Mutations in a minibinder against a DUF192 domain-containing protein

The target is a DUF192 domain-containing protein from the DPANN group.

Target sequence: MIIYFPYKGKKLSVDVKRLGYFSKGVGLMFKSRNSGNLLFEFKKNTGISIHSYFVFFPFLAIWLDDKNKIIEWKVVKPFTFRIKPKIKFRRLVEIPINGENRKIISLFVGKGKV

Starting binder: ELLGKFRLKFEDDDDDDDYSYIMTIFIYELEDGTIVVVPIFKYKAGKTLTVVFIIKDGKVKMYMYPKEN

Predicted complex (target, then binder):
Amino acid sequence: MIIYFPYKGKKLSVDVKRLGYFSKGVGLMFKSRNSGNLLFEFKKNTGISIHSYFVFFPFLAIWLDDKNKIIEWKVVKPFTFRIKPKIKFRRLVEIPINGENRKIISLFVGKGKV
Amino acid sequence: ELLGKFRLKFEDDDDDDDYSYIMTIFIYELEDGTIVVVPIFKYKAGKTLTVVFIIKDGKVKMYMYPKEN
């Protein structure tokens, strides 16, 4: 599916796989960096932390509110214990840092940081 | 053979969060060098998810219990 959200005056689009309740627990664990982008969608705003245990590549995490406005984004390194935004969020997009995602990644991180 | 056991707690600040859980990870090495990683998620809402990753010859197989449709 395609998720749309605004960033810096642009409307971004990302092809994502929406995760079911149990798949949210697994996330990117033991997946390849080319496995695709993930969407975590919650029934209410949540402050749940994420982790990158058994994730072997860095990824861009984008936390969205219930109107798909970006609350916060971070580059998450492999085997990070606990990551969360400062306020509750409704959706989380996880984007593996790879060549396919180069354009979207460069909008947040810049080309010299990949 | 058990190589390690790790317990990690992931909570929302609210007590009613259906997505808060404790993850316990068991890591085993089998006699043929196969590595088995078993994260068990115990959700605050009472649900339990057990995942088995089997790592052999550079390949990973994943099994989920209960299965997700």
């Amino acid at each position: 599916m395609i998720i749309y959200f605004p960033y810096k005056g642009k409307k971004l689009s990302v092809d994502v796989k929406r995760l079911g309740y149990f798949s949210k627990g697994v996330g990117l664990m033991f997946k390849s960096r080319n496995s695709g982008n993930l969407l975590f969608e919650f029934k209410k705003n949540t402050g749940i932390s994420i982790h990158s245990y058994f994730v072997f590549f860095p990824f861009l995490a984008i936390w969205l509110d219930d109107k798909n406005k970006i609350i916060e984004w971070k580059v998450v390194k492999p085997f990070t214990f606990r990551i969360k935004p400062k306020i509750k969020f409704r959706r989380l997009v996880e984007i593996p840092i790879n060549g396919e995602n180069r354009k979207i990644i460069s909008l947040f991180v810049g080309k010299g940081k990949v | 053979e058990l190589l390690g056991k790790f317990r990690l707690k992931f909570e929302d600040d609210d007590d009613d969060d259906d997505y808060s859980y404790i993850m316990t990870i068991f890591i085993y090495e089998l006699e043929d060098g196969t590595i088995v990683v078993v994260p068990i998620f115990k959700y605050k809402a009472g649900k339990t998810l057990t995942v088995v990753f089997i790592i052999k010859d550079g390949k990973v197989k994943m099994y989920m219990y209960p299965k997700e449709n």

All structures and binding outcomes here come from computation, and none has been measured.

D12S+F41V changes a binder loop and strand. Asp12 hydrogen-bonds to target Thr46 and the Gly47 backbone, and binder Phe41 rests on target Gly25. Applied to this binder, the pair yields predicted binding equivalent to that of the parent sequence, meaning the best design so far. The variant cannot be placed reliably on the target, so its contacts are unknown and the tie is weak evidence that either side chain is dispensable. Neither mutation is kept.

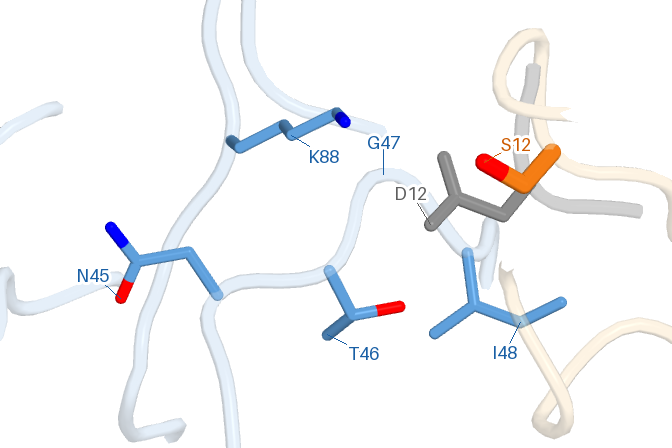
D12S beside target Asn45, Thr46, Gly47 and Lys88, with the old side chain gray, the new one orange and target residues blue. In every panel, a dashed line is a polar contact in that particular model; the text goes by what most predictions agree on, which may be fewer bonds.

Y21A+V37G trims two strand residues. Binder Tyr21 grazes target His51, while binder Val37 lies against target Phe30 and Phe54. In the modelled complex, this is an affinity-neutral change. Neither new residue holds a contact, but binder Phe6 now meets target Phe54 and binder Met23 meets target Met29. Other hydrophobic side chains may thus make up for the missing valine. The parent sequence stays.

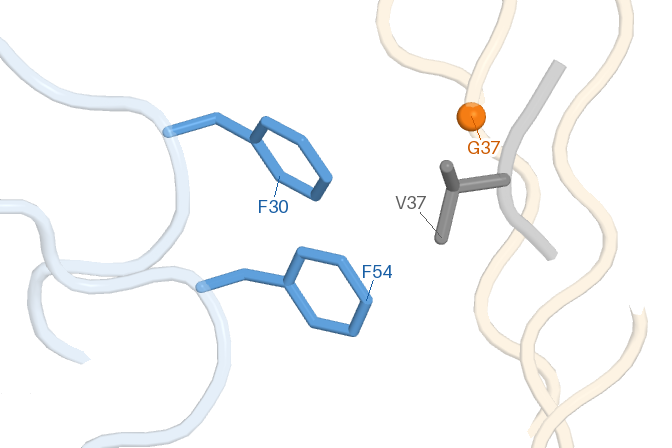
V37G with target Phe30 and Phe54.

D18F+P39I replaces loop residue Asp18, whose backbone hydrogen-bonds to target Tyr21, and strand residue Pro39, which touches target Met29. The variant is predicted to perform on par with the parent sequence. Phe18 keeps the backbone bond and leans on target Tyr21 and Lys43, while Ile39 reaches target Phe54 as well as Met29. The added hydrophobic contact brings no evident gain, and the mutations are dropped.

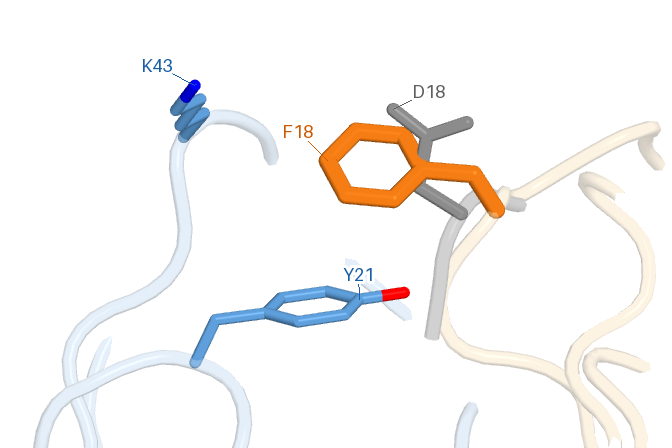
D18F with target Tyr21 and Lys43.

E11I+K47H alters loop residue Glu11, which brushes target Gly47, Ile48 and Ser49, and strand residue Lys47, which lies along target Tyr21 and Phe22. The computed interaction is essentially unaffected. Ile11 has no lasting contact, and His47 retains only target Tyr21. The glutamate and the lysine's contact with target Phe22 seem to contribute little here. The parent sequence is unchanged.

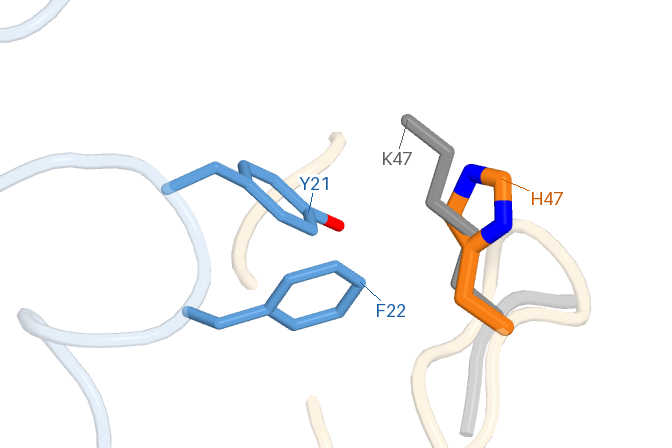
K47H with target Tyr21 and Phe22.

L8D+F10S makes the binder's first strand more polar, where Leu8 sits against target Tyr53 and Phe10 against target Ser49 and His51. The pair yields a binder expected to match the parent sequence. Asp8 hydrogen-bonds to target Tyr53 and forms a salt bridge with target Arg82, and Ser10 bonds to the target's Ser49 backbone. These polar links plausibly offset the lost hydrophobic bulk. Neither mutation is carried forward.

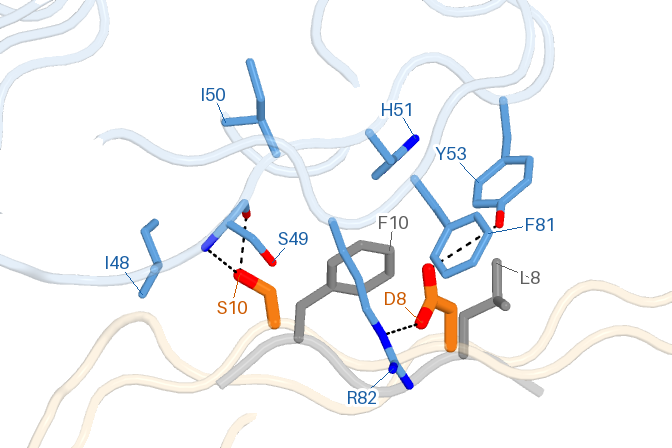
L8D+F10S with target Ser49, His51, Tyr53 and Arg82.

E1M+L49A changes the binder's first residue, which has no stable target contact, and shortens strand residue Leu49, which touches target Phe22. For the complex, this is predicted to be an affinity-enhancing change, and the variant becomes the parent sequence. Ala49 still touches Phe22, binder Glu68 now lies against that ring, and binder Phe41 reaches target Val26. Binder Asp12 also gains a salt bridge to target Lys88. A smaller side chain may let the target helix settle closer to the sheet, though a contribution from Met1 cannot be excluded.

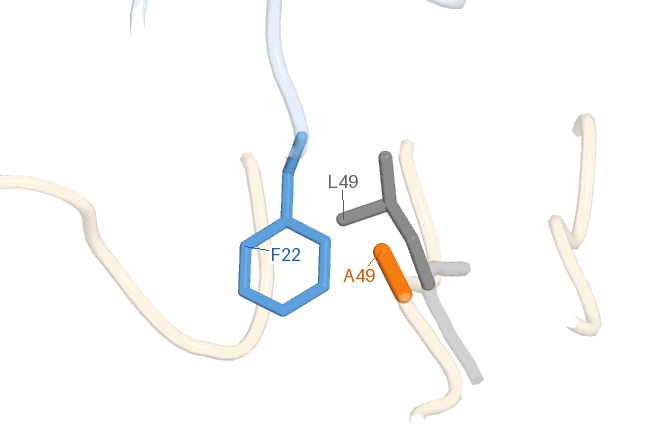
L49A with target Phe22.

T48S+M62K changes two strand residues at the margin of that helix. Thr48 only skims target Phe22, as Met62 does target Val26. In the prediction, the variant performs about as well as the parent sequence. Both replacements remain marginal, which may be why they are tolerated, although binder Val51 loses touch with target Val26. The pair is not adopted.

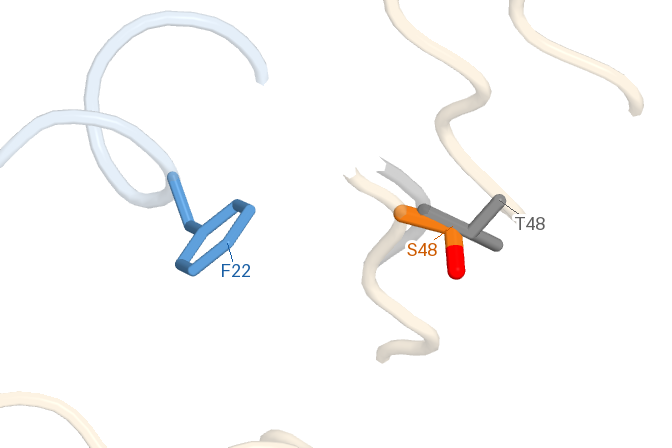
T48S with target Phe22.

L8N+P66V replaces Leu8, against target Tyr53, and Pro66, on the binder's last strand against target Phe22. The modelled interaction benefits, and both mutations enter the parent sequence. Asn8 rests on target Phe81 and hydrogen-bonds to its backbone and to target Arg82. Val66 keeps the Phe22 contact. In the binder loop, Asp14 gains a salt bridge to target Lys44 while Asp13 loses one to target Lys84. An amide both donates and accepts hydrogen bonds, and valine suits a strand, so either mutation could be responsible.

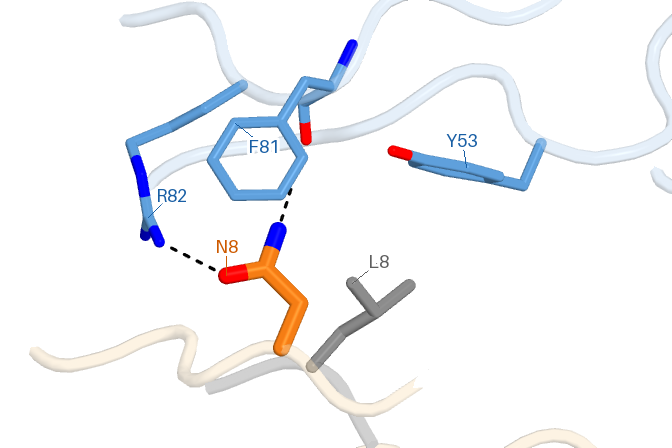
L8N with target Tyr53, Phe81 and Arg82.

D17S+T48S removes a loop charge at Asp17, which lightly touches target Lys44 and Thr46, and again trims Thr48 beside target Phe22. Applied to this binder, it yields tighter predicted binding, and both serines are kept. Ser17 makes no persistent contact, and Ser48 still only grazes Phe22. A few contacts elsewhere disappear, including the salt bridge from binder Asp12 to target Lys88, so the contacts do not explain the gain.

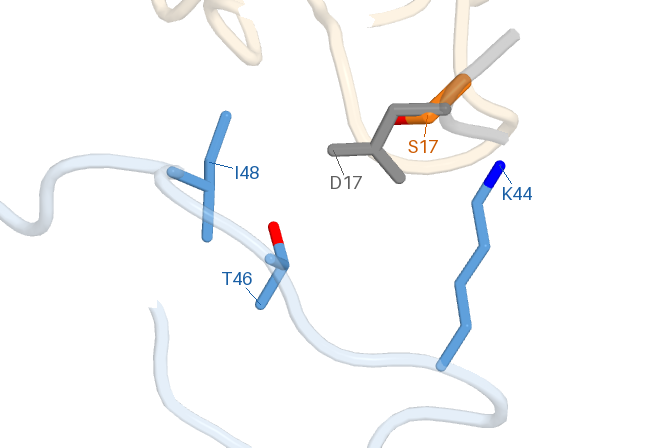
D17S with target Lys44, Thr46 and Ile48.

S17E+F53M puts an acid at Ser17, which has no regular partner, and replaces strand residue Phe53, which covers target Met29 and Phe30. This is computed to be a strongly affinity-reducing change, and it is discarded. Glu17 finds no partner, Met53 touches the same two residues, and binder Ile25 loses target Tyr53. Flexible methionine may fill this hydrophobic patch less well than a rigid ring, but the restored loop charge could also be costly.

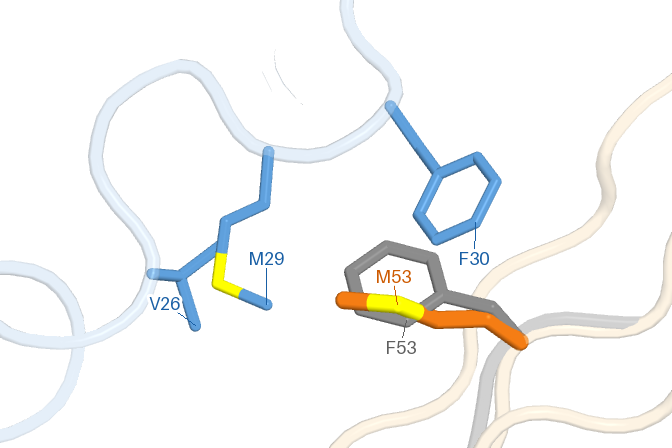
F53M with target Val26, Met29 and Phe30.

M62L+M64I exchanges two methionines on the last strand. Met62 brushes target Val26, and Met64 lies against target Phe22. The variant is predicted to perform much worse than the parent sequence, which stays. Neither branched replacement maintains contact with the target. Methionine's reach is probably useful for meeting the helix, though the two losses cannot be weighed separately.

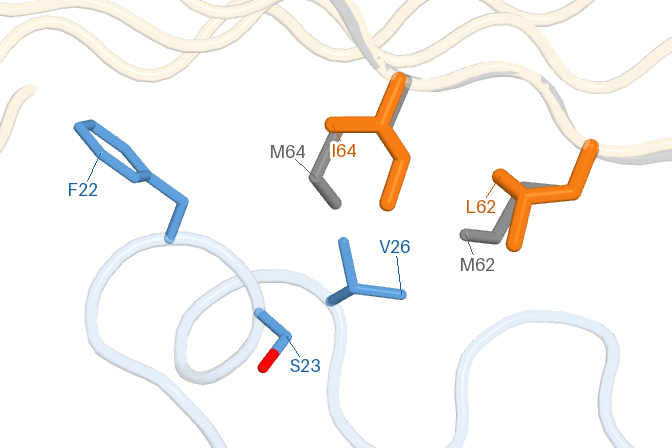
M62L+M64I with target Phe22, Ser23 and Val26.

F10I+M62H replaces Phe10, which now spans target Ile48, Ser49 and His51, and Met62, at the edge of target Val26. The predicted interaction suffers badly, and neither mutation is kept. Ile10 has the same partners, His62 has none, and binder Asn8, Met23 and Ile25 all lose contacts with target Tyr53. Loosening around that tyrosine may explain the drop. Positions 10 and 62 each tolerate a substitution in earlier variants, so neither original residue is shown to be essential.

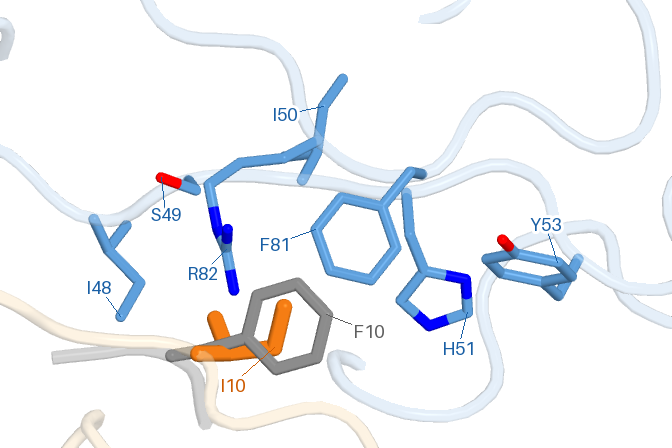
F10I with target Ile48, Ser49, His51 and Tyr53.

D15P+Y19Q changes the binder's acidic loop. Asp15 has no settled contact, whereas Tyr19 touches target Tyr21 and Phe42 and hydrogen-bonds to the target's Lys43 backbone. The pair yields a binder predicted to be tighter and is carried forward. Pro15 remains without a partner, Gln19 keeps only Phe42, and binder Asp18 now leans on target Tyr21. The contacts alone do not account for the gain. Proline may stiffen the loop, or removing an aspartate may ease repulsion within it.

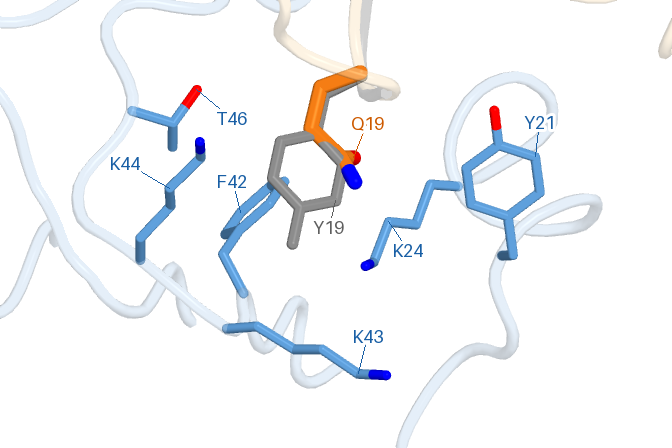
Y19Q with target Tyr21, Phe42 and Lys43.

N8F+F10D swaps the polar and aromatic positions on the first strand. Asn8 hydrogen-bonds to target Tyr53, Arg82 and the Phe81 backbone, and binder Phe10 rests on target Ser49 and His51. In the modelled complex this is a sharply affinity-reducing change, so the parent sequence stands. Phe8 touches target His51, Phe81 and Arg82 without those hydrogen bonds. Asp10 bonds to target Ser49 and pairs with Arg82, while binder Asp13 loses contacts with target Lys84 and Lys88. The new polar links apparently cannot repay the loss of the asparagine's network and the cost of stripping water from a carboxylate.

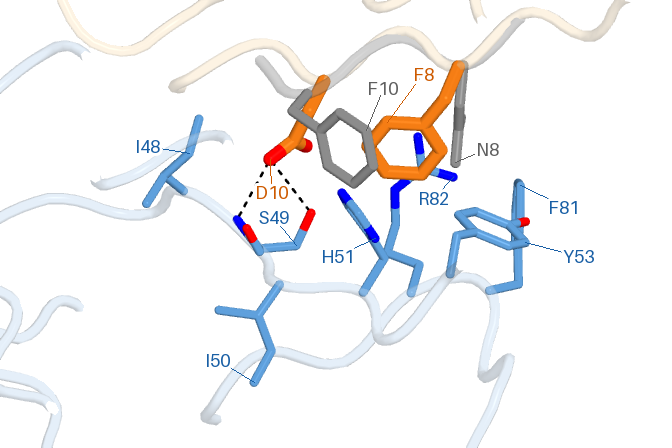
N8F+F10D with target Ser49, His51, Tyr53, Phe81 and Arg82.

F6L+A49L shrinks first-strand Phe6, against target Tyr53, and restores leucine at Ala49, against target Phe22. The variant is expected to perform far below the parent sequence and is dropped. Both leucines keep those partners, but binder Asn8 loses its bond to Tyr53, and binder Phe41 and Lys47 lose target Val26 and Phe22 respectively. The Val26 contact arrives with Ala49 and leaves with it, suggesting that leucine holds the helix away, although F6L may share the blame.

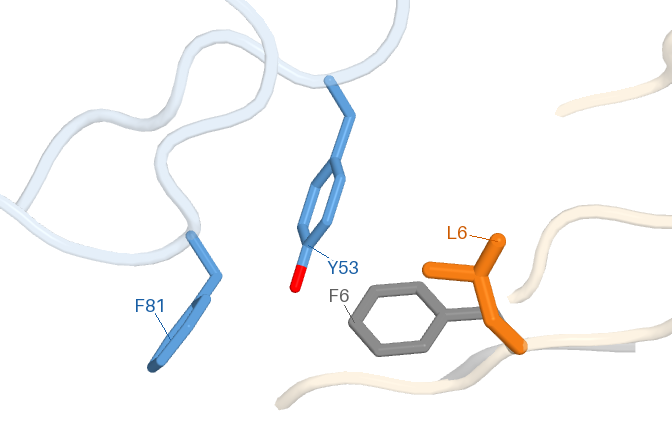
F6L with target Tyr53 and Phe81.

M23E+K47R puts a charge at strand residue Met23, which lies against target His51 and Tyr53, and enlarges Lys47, which touches target Phe22. The computed interaction suffers greatly, and the variant is not kept. No dependable bound arrangement emerges, so there are no new contacts to interpret. Burying a carboxylate against aromatic rings is a plausible cause, but the arginine is not tested separately.

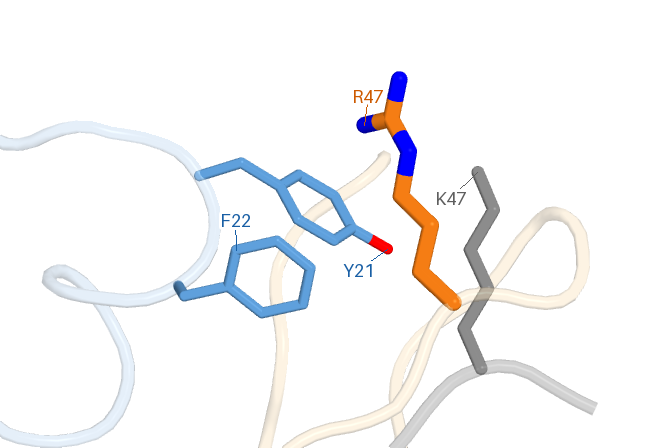
K47R with target Tyr21 and Phe22.

The best design overall is the one produced by D15P+Y19Q. It carries E1M+L8N+D15P+D17S+Y19Q+T48S+L49A+P66V, has a confidently modelled interface, and is predicted to bind much better than the starting binder.

Final binder: MLLGKFRNKFEDDDPDSDQSYIMTIFIYELEDGTIVVVPIFKYKAGKSATVVFIIKDGKVKMYMYVKEN

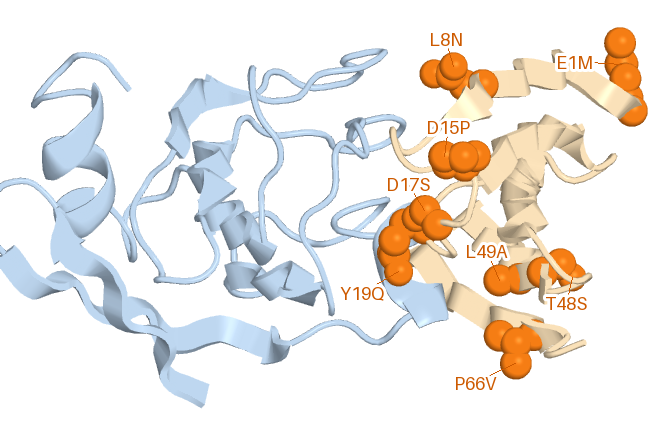
The final complex, with the target pale blue, the binder pale orange and side chains that differ from the start as orange spheres.

Against this target, the predictions favor a largely hydrophobic sheet with side chains sized to fit. Around target Phe22 and Val26, they prefer a small residue at binder position 49, surrounded by aromatic Phe41 and Tyr43, long Met62 and Met64, and Val66. Target Met29, Phe30 and Phe54 are covered by binder Phe53 and aliphatic neighbors. Near target His51, Tyr53 and Arg82, the favored chemistry is mixed, with a hydrogen-bonding amide at binder position 8 among nonpolar Phe6, Phe10 and Met23. In the binder loop, the favored design keeps Asp12, Asp13 and Asp14, which meet target Thr46, Lys84 and Lys44, and has uncharged residues at 15 and 17.

The predictions argue against extra bulk at binder position 49, shorter branched residues at 62 and 64, an aromatic at 8, a charge at 23, and loss of the rings at 6, 10 or 53 in the final design. Each of these preferences comes from paired mutations, so its assignment to a single position remains an inference.